Holo-[acyl-carrier-protein] synthase, a bacterial enzyme, posed a problem of mixed chemistry: at this site, hydrophobic side chains lay among charged ones, and covering the former risked stripping water from the latter. A 65-residue minibinder was varied against it, each variant being built on the best design so far, the incumbent. All structures were predicted, and all binding outcomes were computed from their interfaces rather than measured.

Target sequence: MIGCDIIVCSRIEKIYKKHKMLFLDKFLSKQEQSYIKNTNTLAGFWAIKEAASKALGVGISKECSFFDIIISKDNKNAPHISFSQKVMQEFNIKSASVSVAHDGGFAIAVVAIETKQG

Starting binder: PSYSSLSKKKQKKVKKIQKKELKEFEKDIKELMGEDGDNGELSEEEKEAFKKVLLPEVVEAVAAQ

Structure prediction before any mutation:
Amino acid sequence: MIGCDIIVCSRIEKIYKKHKMLFLDKFLSKQEQSYIKNTNTLAGFWAIKEAASKALGVGISKECSFFDIIISKDNKNAPHISFSQKVMQEFNIKSASVSVAHDGGFAIAVVAIETKQG
Amino acid sequence: PSYSSLSKKKQKKVKKIQKKELKEFEKDIKELMGEDGDNGELSEEEKEAFKKVLLPEVVEAVAAQ
Repeated sequence: MIGCDIIVCSRIEKIYKKHKMLFLDKFLSKQEQSYIKNTNTLAGFWAIKEAASKALGVGISKECSFFDIIISKDNKNAPHISFSQKVMQEFNIKSASVSVAHDGGFAIAVVAIETKQG
Repeated sequence: PSYSSLSKKKQKKVKKIQKKELKEFEKDIKELMGEDGDNGELSEEEKEAFKKVLLPEVVEAVAAQ
């Protein structure tokens, strides 16, 4: 299963400047917030969570909230995703991969999800 | 100062400001999410968390009036 999302980084920046921590708290855990170095990274994380929810076919919804999608970084600062136990079981998830790019004022994320039965 | 130490008039003003900020936040989230799922409406749990985070700043501003 594959999902993608593209976002204008300046839209994220404007909303972050207006709402600050309230915006971060809407879609990021405290651990995930610790990875945010600038608004481009923030836009990338939004795109990742949107792309993951699209890969599941449900979008951000009661079936898959922002907090059911978990972003981490490895020691090379590369992003990884995992899911809550609820979502892992509901969608029979084996593994997931993510790629993020920034260019021209955009952030784009692509998420690929492997299921145990396919 | 705490919310409970404010006059009734100031408490009402705090509630009005929180409601306005919550509505503005929901509008901005809806614009980001588009039509691909959740419409950006906050659950009652999220609204209470939003108000709790905002409360100290609003109380301080209102108390200074």

Residues below belong to the binder unless assigned to the target.

## Variant 1: L55K/E57D

Neither L55 nor E57, both in helix 2, touched the target consistently. L55K/E57D was predicted to improve binding, and it became the incumbent. K55 only grazed target H19 and D57 remained free, while elsewhere L42 came against target K26 and I29 left it. These contacts did not clearly explain the gain or single out either replacement.

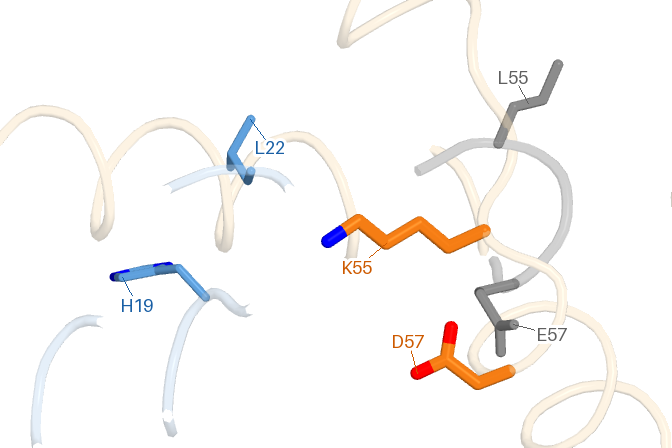
L55K/E57D near target H19 and L22, with old side chains gray, new ones orange and target residues blue. Here and below, any dashes link polar atoms that lie close in one sampled model; a bond that most other predictions lack is treated as absent in the text.

## Variant 2: A49S

A49 in helix 2 had no regular partner on the target. Modelling A49S suggested better binding, and the replacement was kept. Serine also stayed clear of the target, but I29 regained target K26 and F50 reached target D25 and K26, so the benefit may have been indirect.

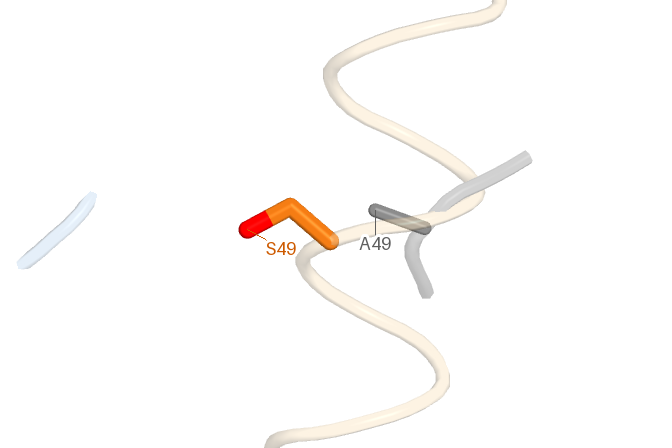
A49S, with no target residue near enough to be drawn.

## Variant 3: L54K

L54 in helix 2 rested against target L22. If L54K were made, binding would be expected to weaken, so the incumbent stood. Lysine still reached target L22, but F50 lost target D25 and K26. A charged side chain was presumably a poorer cover for the target's leucine.

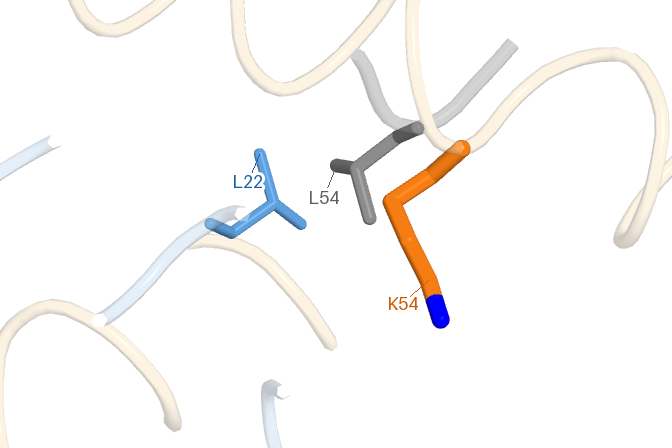
L54K beside target L22.

## Variant 4: E31L/L32E/D38N

In helix 1, E31 made a backbone hydrogen bond to target R11, and L32 nestled among target I7, I12, I15, F23 and W46. Loop residue D38 lay against target I60, their backbones hydrogen-bonded. With E31L/L32E/D38N, predicted affinity fell far below the incumbent's.

The binder shifted, L31 lost contact, and N38 merely brushed target K26 and I60. E32 kept target I15 but left the other hydrophobic residues, forming a salt bridge with target K14. The cost of burying a carboxylate was a likely cause, although L32E was not tested alone.

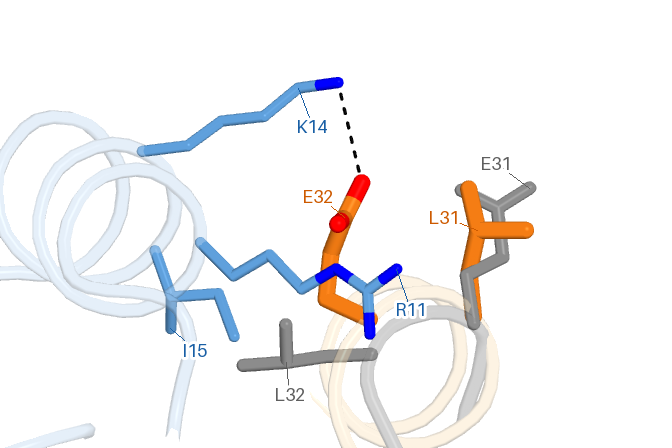
L32E and E31L near target R11, K14 and I15, with the old binder laid onto the new pose.

## Variant 5: E21T/D36L/E46D

E21 and D36 in helix 1 lacked persistent contacts, whereas E46 in helix 2 formed a salt bridge with target K26. E21T/D36L/E46D amounted to a large downgrade in predicted binding and was discarded. The binder could not be placed reliably, leaving no contacts to interpret. Aspartate may have been too short for the bridge, but the other replacements could also have contributed.

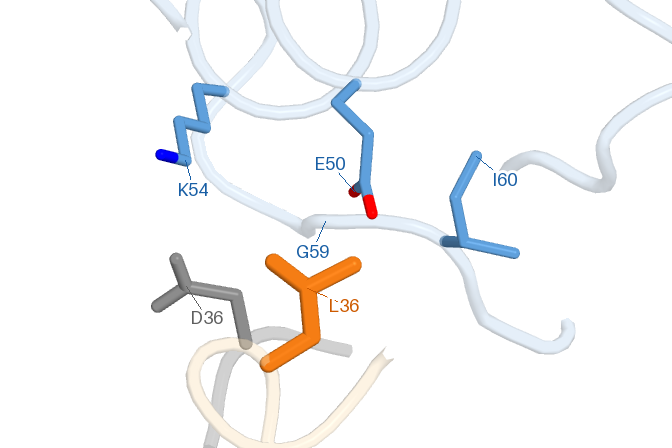
D36L with target E50, K54, G59 and I60.

## Variant 6: F25Y/F50M

F25 in helix 1 sat among target H19, L22, F23 and K26, and F50 in helix 2 covered target L22, D25 and K26. F25Y/F50M weakened predicted binding and was not kept. Y25 gained a hydrogen bond to the backbone of target L22, but both new residues lost target K26, and M50 also lost target D25. The added bond apparently did not repay the lost packing.

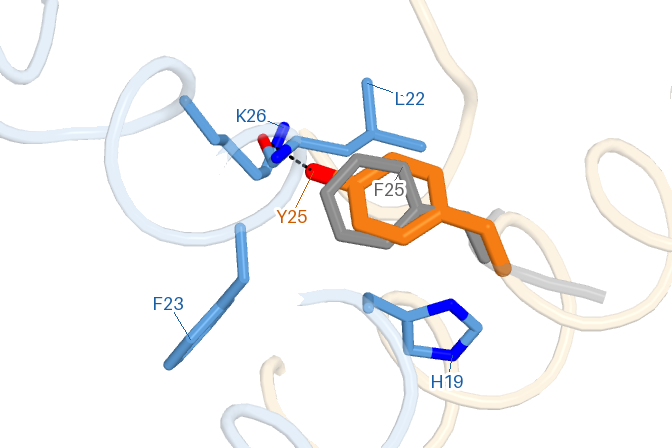
F25Y among target H19, L22, F23 and K26.

## Variant 7: F50W

Here F50, spanning target L22, D25 and K26, was replaced alone. F50W was predicted to impair binding, so phenylalanine stayed. Tryptophan retained only target L22, from which V53 and L54 withdrew. The larger ring may have crowded its neighbours off that leucine.

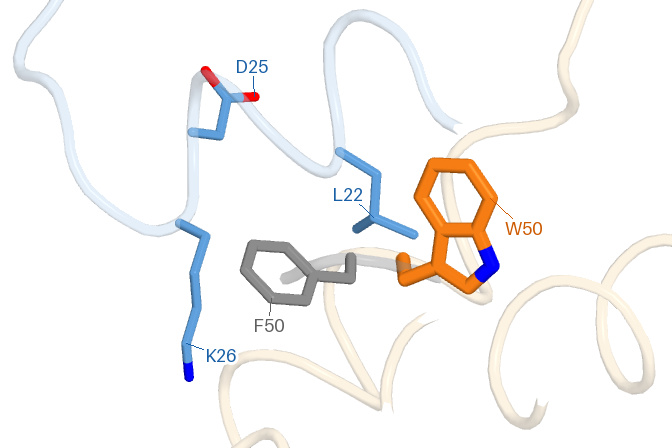
F50W with target L22, D25 and K26.

## Variant 8: E24Q

E24 in helix 1 only skimmed target K18 and H19. Modelling E24Q suggested poorer binding, and the incumbent remained. Glutamine settled against target H19, while F50 and V53 lost contacts. The acid may have supplied a useful attraction to target K18 even without a stable salt bridge.

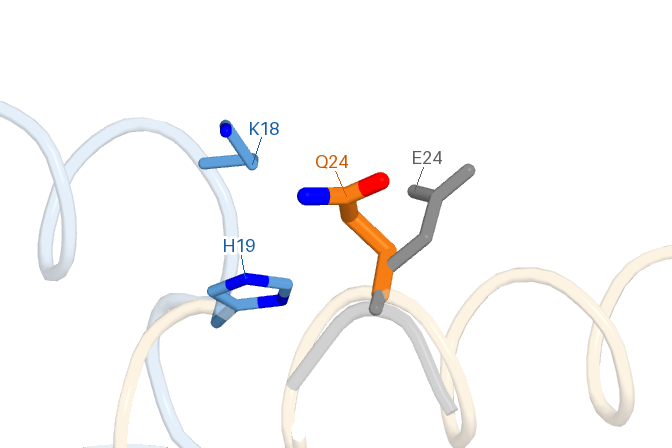
E24Q beside target K18 and H19.

## Variant 9: L42Q

Loop residue L42 leaned on target K26. If L42Q were made, binding would be expected to suffer, so leucine was retained. Glutamine found no lasting partner, and I29 and F50 also lost target K26. Leucine plausibly helped these residues enclose the hydrocarbon stem of that lysine.

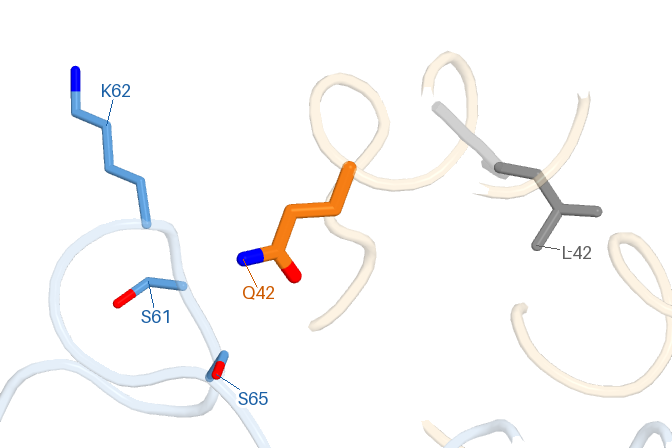
L42Q with target S61, K62 and S65, the old binder laid onto the new pose.

## Variant 10: I29L/K30I/K55L

I29 in helix 1 touched target F23 and K26, while its neighbour K30 and helix 2 residue K55 had no sustained contacts. With I29L/K30I/K55L, predicted affinity rose above the incumbent's. All three were carried forward, restoring the original leucine at position 55. L29 kept the same partners, and I30 and L55 gained none, so the contacts left the improvement unexplained.

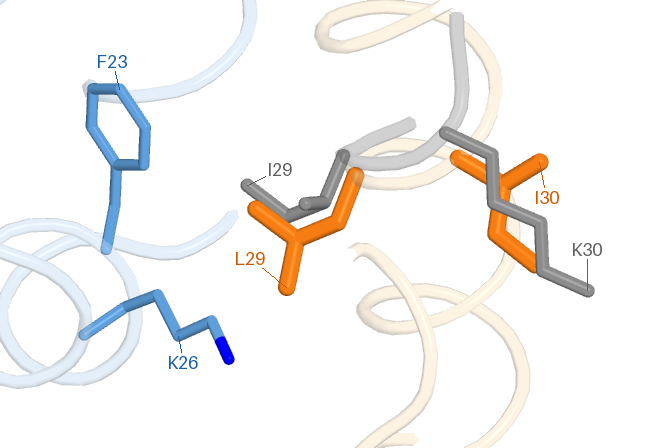
I29L and K30I near target F23 and K26.

## Variant 11: E24R/F25M/L32I

Along helix 1, E24 brushed target K18 and H19, F25 lay among target H19, L22, F23 and K26, and L32 met target I12, I15, F23 and W46. E24R/F25M/L32I was a severe downgrade in computed binding and was dropped. No dependable binding mode emerged. Charge reversal beside a lysine, loss of an aromatic ring and β-branching within a helix were all plausible causes that could not be separated.

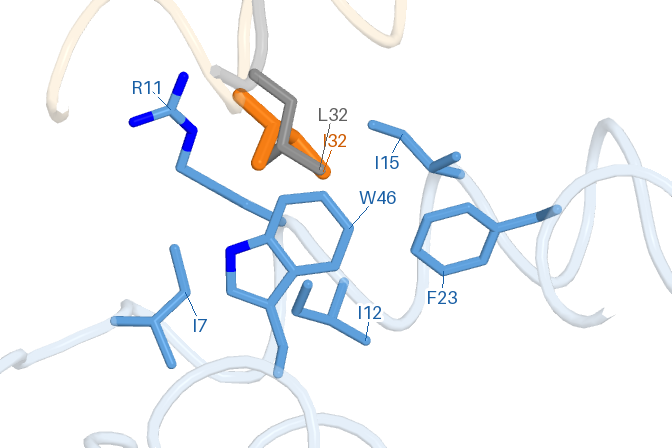
L32I among target I7, R11, I12, I15, F23 and W46.

## Variant 12: F25L

This replacement removed only the F25 ring, which contacted target H19, L22, F23 and K26. F25L greatly weakened predicted binding and was rejected. Leucine held target H19 and L22 but missed target F23 and K26. Hydrophobicity alone seemed insufficient without the reach and flat shape of phenylalanine.

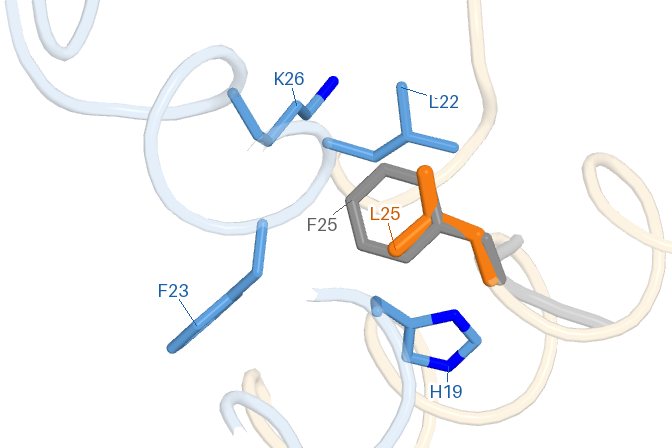
F25L among target H19, L22, F23 and K26.

## Variant 13: N39S

Loop residue N39 rested on target I60 and hydrogen-bonded to its backbone. N39S was predicted to improve binding, and it became the incumbent. Serine gave up those contacts, but E24 formed a salt bridge with target K18, E35 formed one with target R11, and L32 met that same arginine. Releasing the loop may have let helix 1 settle more favourably.

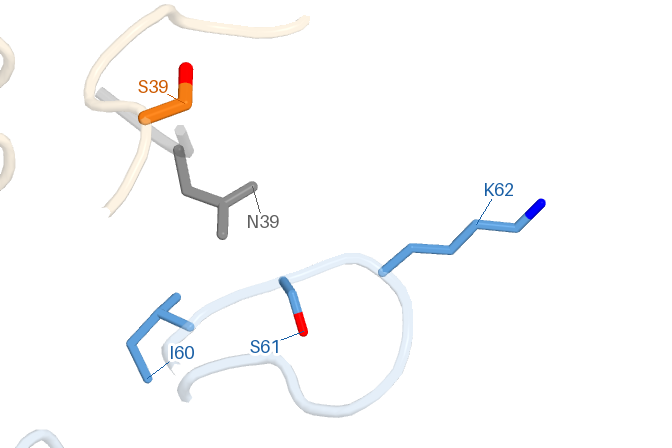
N39S near target I60, S61 and K62.

## Variant 14: E46Q

E46 in helix 2 still paired with target K26. Modelling E46Q suggested much poorer binding, so glutamate stayed. The binder's placement became uncertain. Because glutamine preserves size while removing charge, the salt bridge appeared to be an anchor, consistent with the earlier variant containing the shorter aspartate.

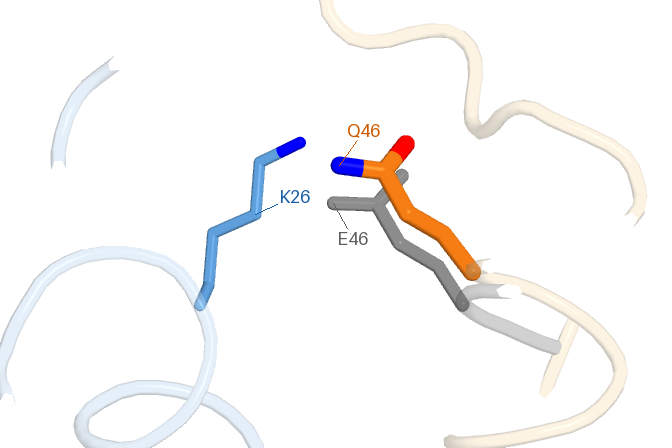
E46Q beside target K26.

## Variant 15: E24H/L42P/L54M

E24 was salt-bridged to target K18, L42 lay along target K26, and L54 touched target L22. If E24H/L42P/L54M were made, binding would be expected to be badly compromised, and the incumbent was kept. No trustworthy complex was obtained. Loss of the acid or a proline constraining the loop could have been responsible, and a contribution from methionine was not excluded.

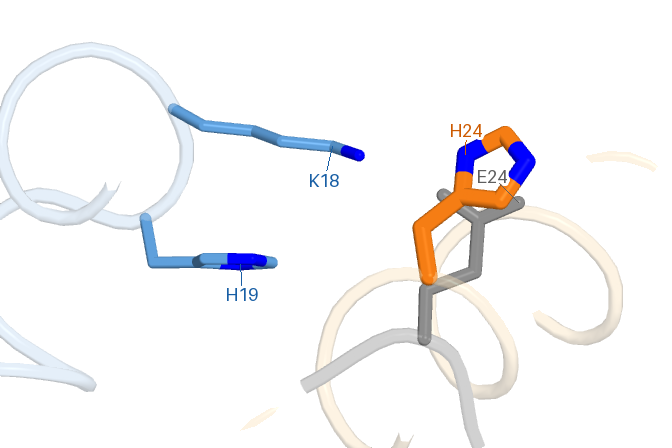
E24H beside target K18 and H19.

## Variant 16: L29Y/E35Q

In helix 1, L29 contacted target F23 and K26, and E35 paired with target R11. With L29Y/E35Q, predicted affinity dropped far below the incumbent's. Y29 traded target F23 for target W46, and Q35 held target R11 by a hydrogen bond instead of a salt bridge. E31 and D38 lost their hydrogen bonds to the target. The bulk of tyrosine, the missing charge or both may have unsettled the interface.

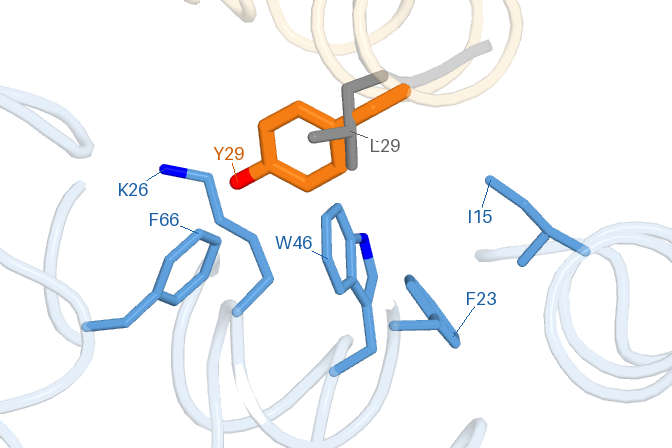
L29Y with target I15, F23, K26, W46 and F66.

## The final design and the target's preferences

The best design was variant 13, which differed from the start by I29L/K30I/N39S/A49S/E57D. It was predicted to bind far better than the starting binder, through a confidently modelled interface.

Final binder: PSYSSLSKKKQKKVKKIQKKELKEFEKDLIELMGEDGDSGELSEEEKESFKKVLLPDVVEAVAAQ

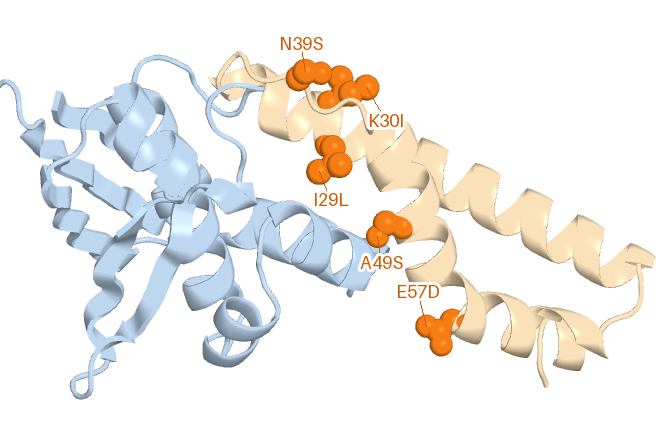
The final complex, with the target pale blue, the binder pale orange and side chains differing from the start as orange spheres.

The predictions favoured a hydrophobic face on helix 1: phenylalanine at 25 against target H19, L22, F23 and K26, an aliphatic residue at 29, and leucine at 32 against target I12, I15, F23 and W46. M33, never varied, extended this face to target I60 and F66. In the loop and helix 2, they favoured leucine at 42 against target K26, with phenylalanine at 50 and leucine at 54 over target L22. Around this core they favoured acids facing the target's basic residues, most clearly E46 with target K26, then E24 with target K18 and, less certainly, E35 with target R11. Serine was preferred at 39 and 49, outside direct contact.

The predictions disfavoured neutralising those acids, resizing either phenylalanine, or putting polar side chains at 42 or 54. Charge at 32 and bulk at 29 also appeared best avoided, though each was tested only in combination.